Mutations in a nanobody designed against a Mycolicibacterium SRPBCC domain-containing protein

The binder covered a surface of this SRPBCC domain-containing protein where nonpolar strand and helix residues adjoined an aspartate-rich loop. All structures and binding outcomes were computed, not measured. Residues were numbered sequentially along each chain, not by an antibody scheme.

Target: MYGLSPGQSTESQSIQIDSSAEVVWDLLTTIADIGGWYDDWDNVEHDESDQRCLGPGVGFRLVRDRRGRIETARCVVAVFDPPHRLGWIEDGPHGRTVSVDFHLEANPAGGTVLTLGKSF

Starting nanobody: EVQLQASGGGFVQPGGSLRLSCAASGYTFSLYTMGWFRQAPGKEREFVSAIRALFGGTTYYADSVKGRFTISRDNSKNTVYLQMNSLRAEDTATYYCAPQRNLSTARNPDAVEYWGQGTQVTVSS

Predicted starting complex, target first:
Amino acid sequence: MYGLSPGQSTESQSIQIDSSAEVVWDLLTTIADIGGWYDDWDNVEHDESDQRCLGPGVGFRLVRDRRGRIETARCVVAVFDPPHRLGWIEDGPHGRTVSVDFHLEANPAGGTVLTLGKSF
Amino acid sequence: EVQLQASGGGFVQPGGSLRLSCAASGYTFSLYTMGWFRQAPGKEREFVSAIRALFGGTTYYADSVKGRFTISRDNSKNTVYLQMNSLRAEDTATYYCAPQRNLSTARNPDAVEYWGQGTQVTVSS
């Protein structure tokens, strides 16, 4: 992950998707769909707003069941550059904060390379 | 529109194996969790297995099939598979595949928006 702060831990992975960056962006930013594709979490909850899509400063919550224990993370969008870059901050259980970053790059053969980065 | 076609069913003796396939079209397959469900005659549909898209490809199984069934996916073919080994009479059912929007409801058949025709698996001596 380029642009790292000293002492930060990161994880990164990429996937190729047979859809345009605009289509991928629409899926990534539709709040109700996040729980279906975002690993480590089971569901997403809205803040009772009419907000259907992510945007700058939009908040949402991630929810998971860990052997009967419900854990949540409060998330706020911090980077919003359609259709190229999306990022949010997760304030999770036990005070753990994770920076999550998505990059979308057009594939010359068509489609999109989606890169997910996490910084702890 | 979304099209989901399950195939690969058939007749097999107890202890045998089958591999089911589910091909998707009109759908951004690589972005969605895919699930397998089954329905035996006179019974409600039940969750069998699921596999996450994108990152990690985490798999989930109903307790009744864990250790015997293996779910996998091939994003280049928009296809999810269910390898069924050590089949039992109780596995006889029509098997269905479906995309999932979130995992907290993915195991509940009532949350599925639409069903295809499925594929019949019959395990009998």

Each variant was made from, and compared with, the best design so far, called the working design.

A53S/R101W/L103Y left the predicted hold on the target far looser. Binder Arg101 (CDR3) had formed a salt bridge with target Asp33, binder Leu103 had lain against target Asp42, and binder Ala53 (CDR2) had grazed target Asp39. No reliable pose remained. Lost charge pairing and added bulk were plausible causes, but could not be separated.

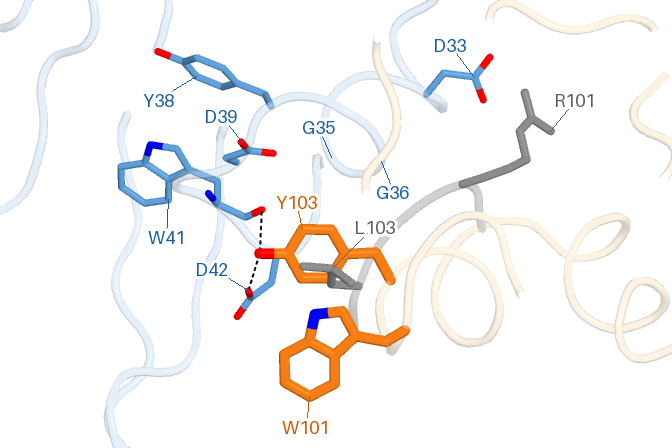
L103Y and R101W near target Asp33, Gly36 and Asp42, with old side chains gray, new ones orange and target residues blue. In every panel, a dashed line is a polar contact in that particular model; the text follows the consensus of the predictions, so the two can differ.

With N102G, the binder was predicted to bind far more readily, and this became the working design. Asn102 (CDR3) had packed against target Gly35 and Asn43, whereas glycine only brushed Ala32, Asp33 and Gly36. The pose shifted: binder Thr28 and Arg52 gained hydrogen bonds to the backbones of target Asp18 and Gly35, respectively, while binder Arg101 and Leu103 lost their backbone bonds. Removing the side chain may have let the binder settle differently.

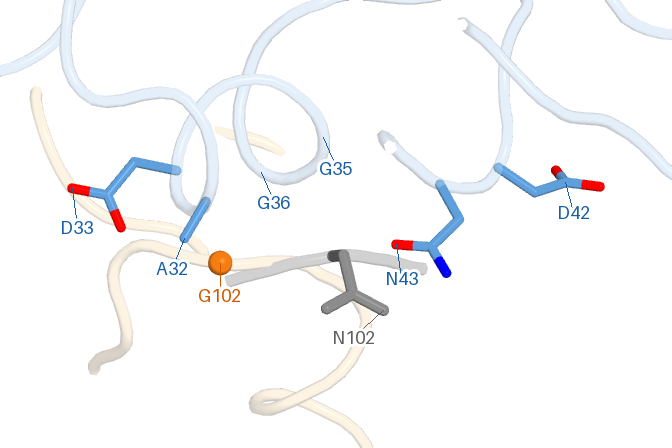
N102G near target Ala32, Asp33, Gly35 and Asn43.

The R52N complex was predicted to be far less tight, and had no dependable pose. Binder Arg52 (CDR2) had hydrogen-bonded to the backbones of target Gly35, Tyr38 and Trp41 and paired with Asp39. Asparagine, short and neutral, probably could not reach across this site.

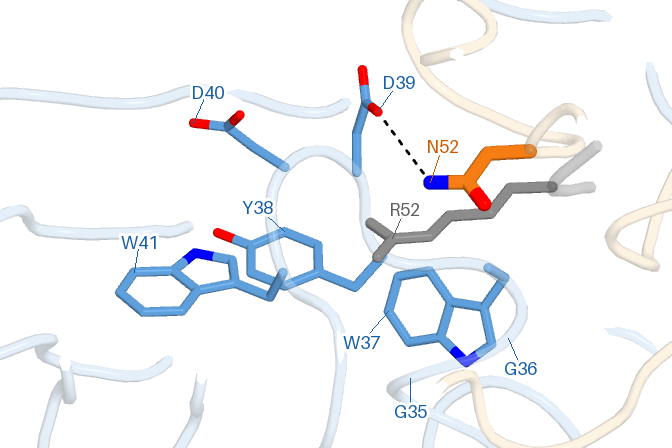
R52N beside the target stretch from Gly35 to Trp41.

G102M greatly loosened the modelled hold. The binder's glycine had made only glancing contact around target Ala32, and with methionine no convincing pose emerged. The longer side chain seemed poorly accommodated in this background, although the contacts did not show why.

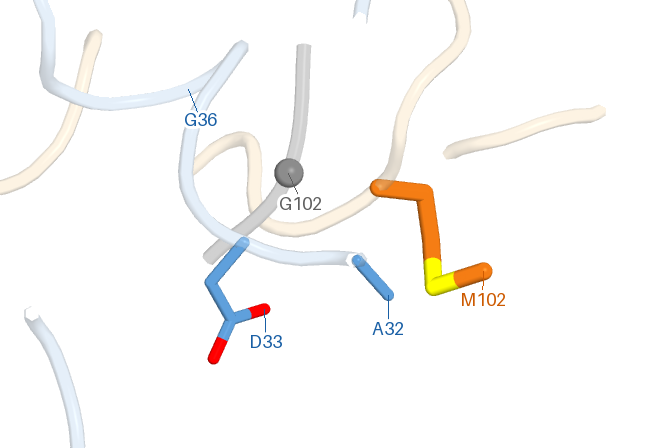
G102M near target Ala32, Asp33 and Gly36.

With L31I/F55H, the binder was expected to bind far less readily. Binder Leu31 (CDR1) had packed against target Ile17 and Leu27, and binder Phe55 (CDR2) across the strand residues Gln13, Ser14, Ile15, Leu114 and Leu116. The variant could not be placed with confidence. Isoleucine's branching near the backbone or histidine's polarity may have spoiled this largely nonpolar fit.

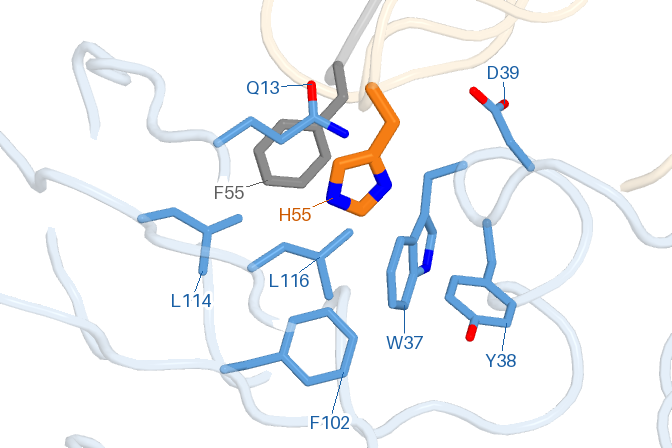
F55H, laid onto the earlier design's pose, near target Gln13, Leu114 and Leu116.

The R52Y/L54K/F55Q complex was computed to be far weaker, and its pose was uncertain. Tyrosine removed the flexible cation that had bonded to the target backbone. Binder Leu54 had rested on target Ile15, Leu27 and Trp37, so lysine there, like glutamine at 55, brought a polar group to an oily surface. Any of these changes could have been responsible.

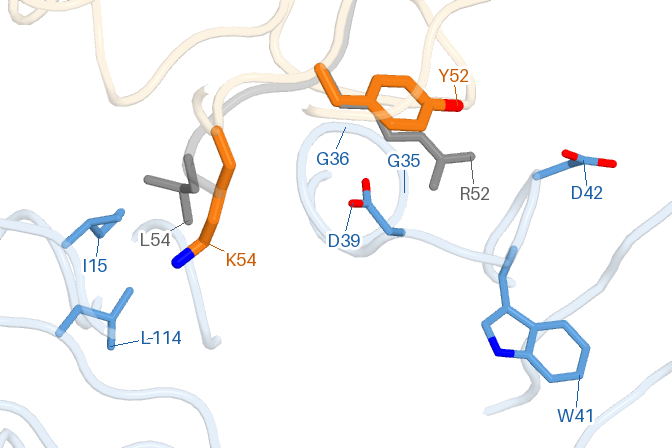
R52Y and L54K, laid onto the earlier design's pose, near target Ile15, Gly35, Asp39 and Trp41.

L31P/F55W/R101Y left the predicted grip far looser, with no trustworthy pose. In the working design, binder Arg101 formed salt bridges with target Asp26 and Asp33, which tyrosine could not replace. Proline may also have distorted CDR1 beside target Ile17, and tryptophan may have been too large for the site Phe55 had occupied.

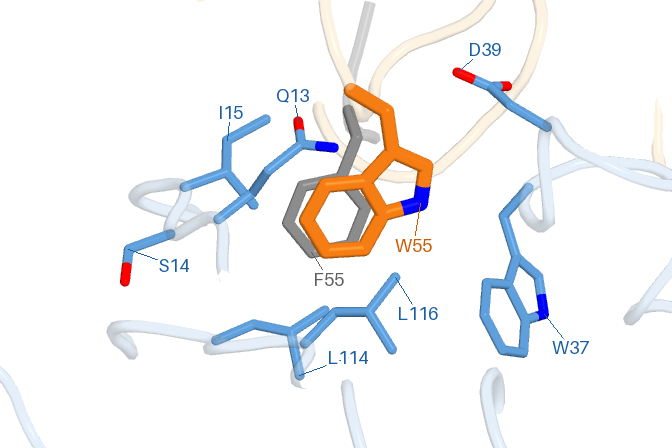
F55W near target Gln13, Ile15, Leu114 and Leu116.

With R52K/G102M, the binder was predicted to bind more readily, and both mutations were carried forward. Binder Lys52 kept the hydrogen bonds to the backbones of target Gly35, Tyr38 and Trp41 but gave up the Asp39 salt bridge, and binder Met102 packed against target Ala32. Binder Gly57 and Thr58 gained hydrogen bonds to target Asp39 and Asp40, respectively, while Leu54 and Phe55 lost some packing. Since G102M alone had fared badly, its effect appeared to depend on residue 52. R52K was not tested alone.

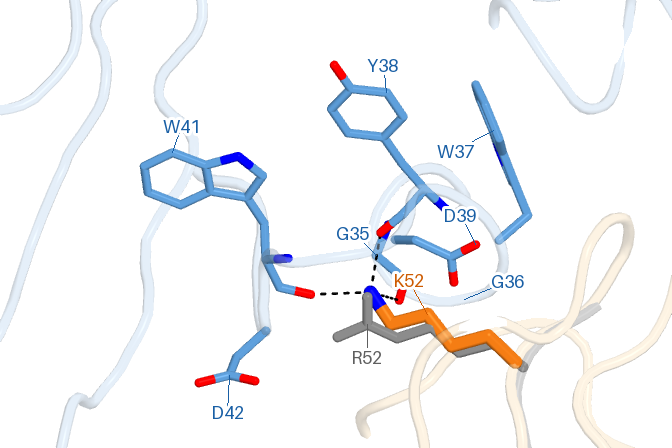
R52K near target Gly35, Tyr38, Asp39 and Trp41.

The T33W complex was predicted to be less tight. Binder Thr33 (CDR1) had hydrogen-bonded to the backbone of target Gly36, which tryptophan scarcely reached. Binder Met102 also left target Ala32, while Leu103 gained contact with target Asn43. The bulky ring may have nudged CDR3 aside.

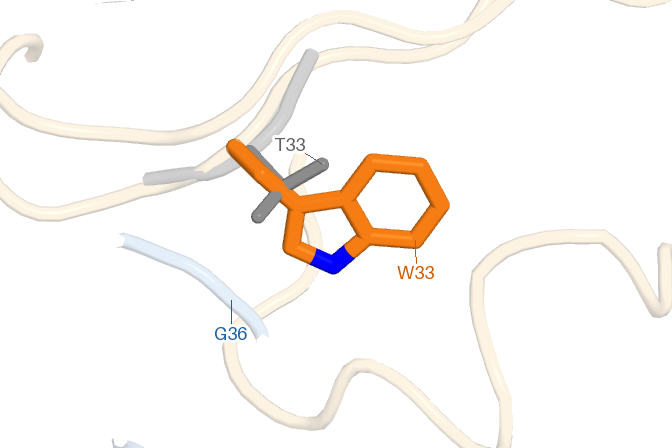
T33W beside target Gly36.

L54N/G57N/L103F made the modelled hold far looser, and no clear pose was found. Binder Leu54 had packed against target Leu27 and Trp37, Gly57 had bonded through its backbone to target Asp39, and Leu103 had rested on target Asp42. Polar asparagine at 54 was a plausible liability, although the other mutations may have contributed.

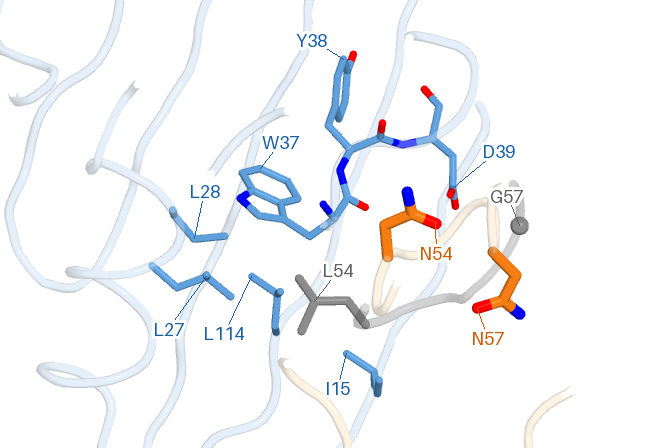
L54N and G57N, laid onto the earlier design's pose, near target Leu27, Trp37 and Asp39.

With A53Y, the binder was expected to bind far less readily and lacked a reliable pose. Binder Ala53 had formed a backbone hydrogen bond with target Gly36 while packing against Trp37. So close an approach probably left no room for a tyrosine ring.

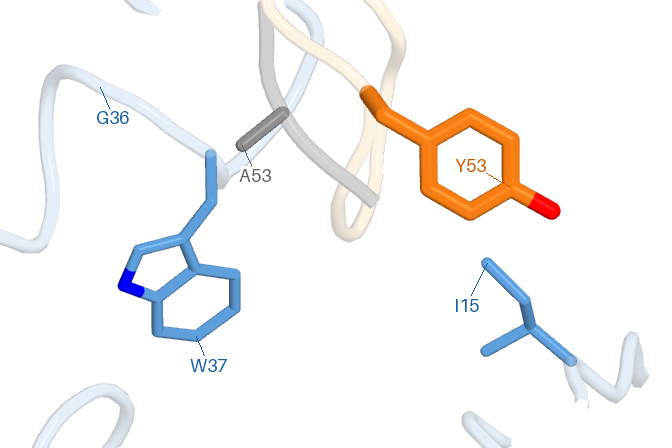
A53Y, laid onto the earlier design's pose, near target Ile15, Gly36 and Trp37.

The T33D/G56Y complex was computed to be far weaker, with its pose unresolved. Binder Thr33 had bonded to target Gly36, and binder Gly56 had skimmed target Asp39. Aspartate may have been repelled by this acidic surface, or tyrosine may have strained a CDR2 turn suited to glycine.

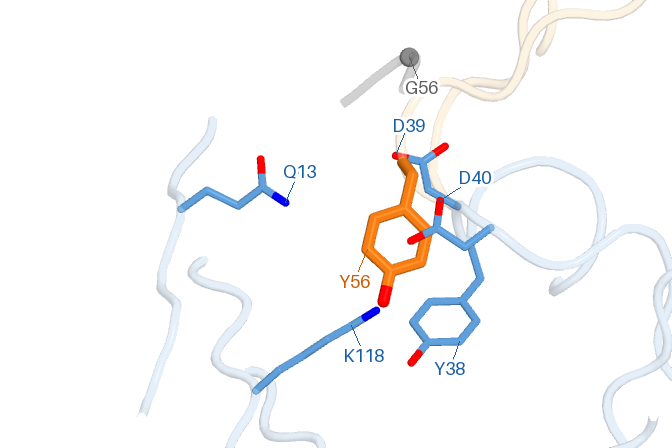
G56Y, laid onto the earlier design's pose, near target Tyr38, Asp39 and Asp40.

M102H left the predicted hold about as it was, and the working design kept methionine. The binder's histidine retained the packing on target Ala32 and added hydrogen bonds to the Ala32 backbone and to Asp33. These may only have repaid the cost of stripping water from the polar groups.

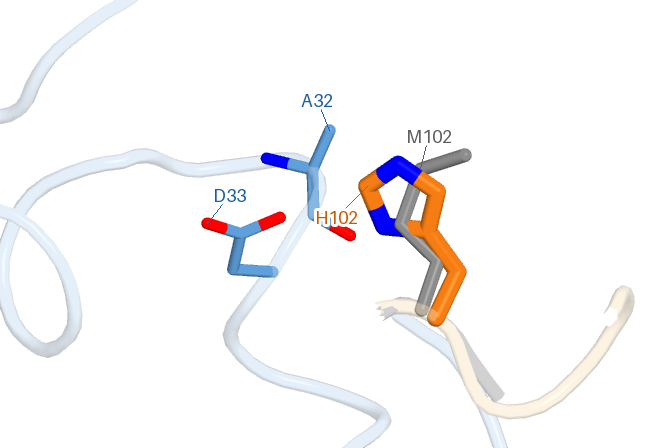
M102H beside target Ala32 and Asp33.

With L31F/L54F, the binder was predicted to bind far less readily. Binder Phe31 added target Val24 to the leucine's contacts, and binder Phe54 kept Trp37 while trading Leu27 for Ile15, Ile17, Leu28 and Leu114. However, binder Thr28 lost its contacts with target Asp18, and Lys52 its packing on Trp37. The rings may have displaced their neighbours, so broader nonpolar contact did not mean a better fit.

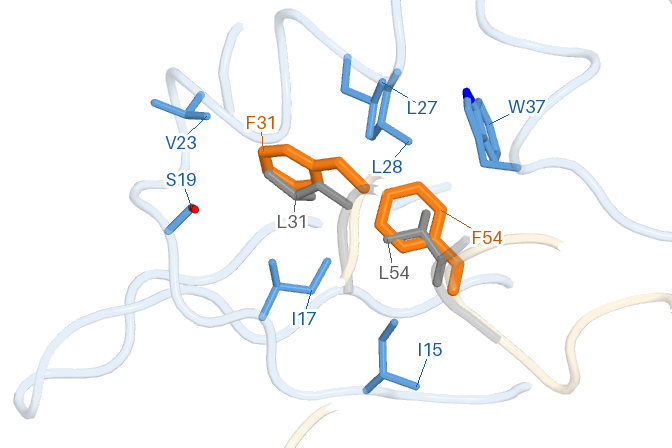
L31F and L54F near target Ile15, Ile17, Leu27 and Trp37.

The T33Q/G57L/M102H complex was predicted to be tighter, and became the working design. Binder Leu57 kept the backbone bond to target Asp39 and added packing against it. Binder His102 packed on target Ala32 and bonded to its backbone, while binder Gln33 gave up the hydrogen bond to target Gly36. Because M102H alone had made little difference, the new Leu57 packing was a plausible source of the gain, but was not isolated.

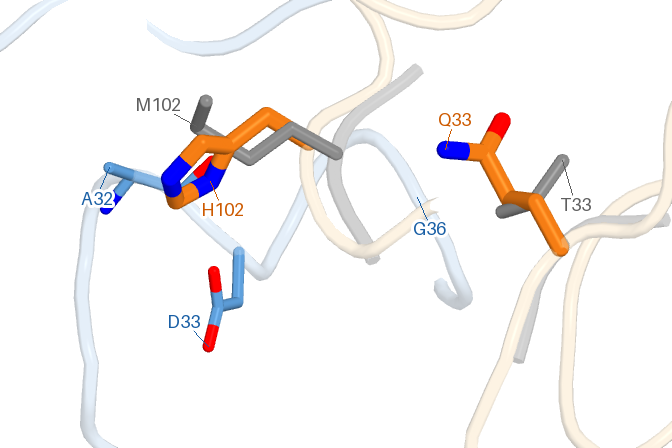
M102H and T33Q near target Ala32, Asp33 and Gly36.

This variant, T33Q/R52K/G57L/N102H relative to the start, was the best overall. It had a confidently modelled interface and was predicted to bind far more tightly than the starting nanobody.

Final nanobody: EVQLQASGGGFVQPGGSLRLSCAASGYTFSLYQMGWFRQAPGKEREFVSAIKALFGLTTYYADSVKGRFTISRDNSKNTVYLQMNSLRAEDTATYYCAPQRHLSTARNPDAVEYWGQGTQVTVSS

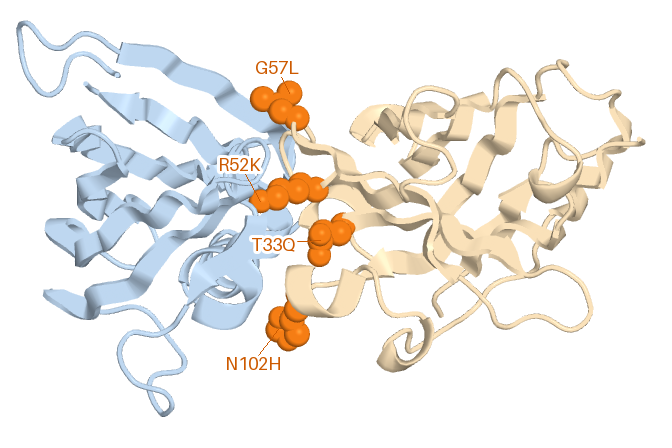
The final complex, with the target pale blue, the binder pale orange and side chains differing from the start as orange spheres.

The predictions favored a long, flexible cation at binder position 52, bonding to the backbones of target Gly35, Tyr38 and Trp41, with a small Ala53 beside Gly36 and Trp37. Binder Leu31, Leu54 and Phe55 covered the nonpolar patch around target Ile15, Ile17, Leu27, Trp37 and Leu116. Variants with polar or larger residues there all fared far worse, as did those replacing Arg101, the partner of target Asp33, although each carried several mutations.

Around this core, the favored design set binder Thr28 against target Asp18 and Ser19, Leu57 and Thr58 against Asp39, and Leu103 and framework Tyr60 against Asp42. Position 102 depended on context, doing well as glycine with Arg52 and as methionine or histidine with Lys52. The clearest changes to avoid were asparagine at 52 and bulky aromatics at 33 or 53.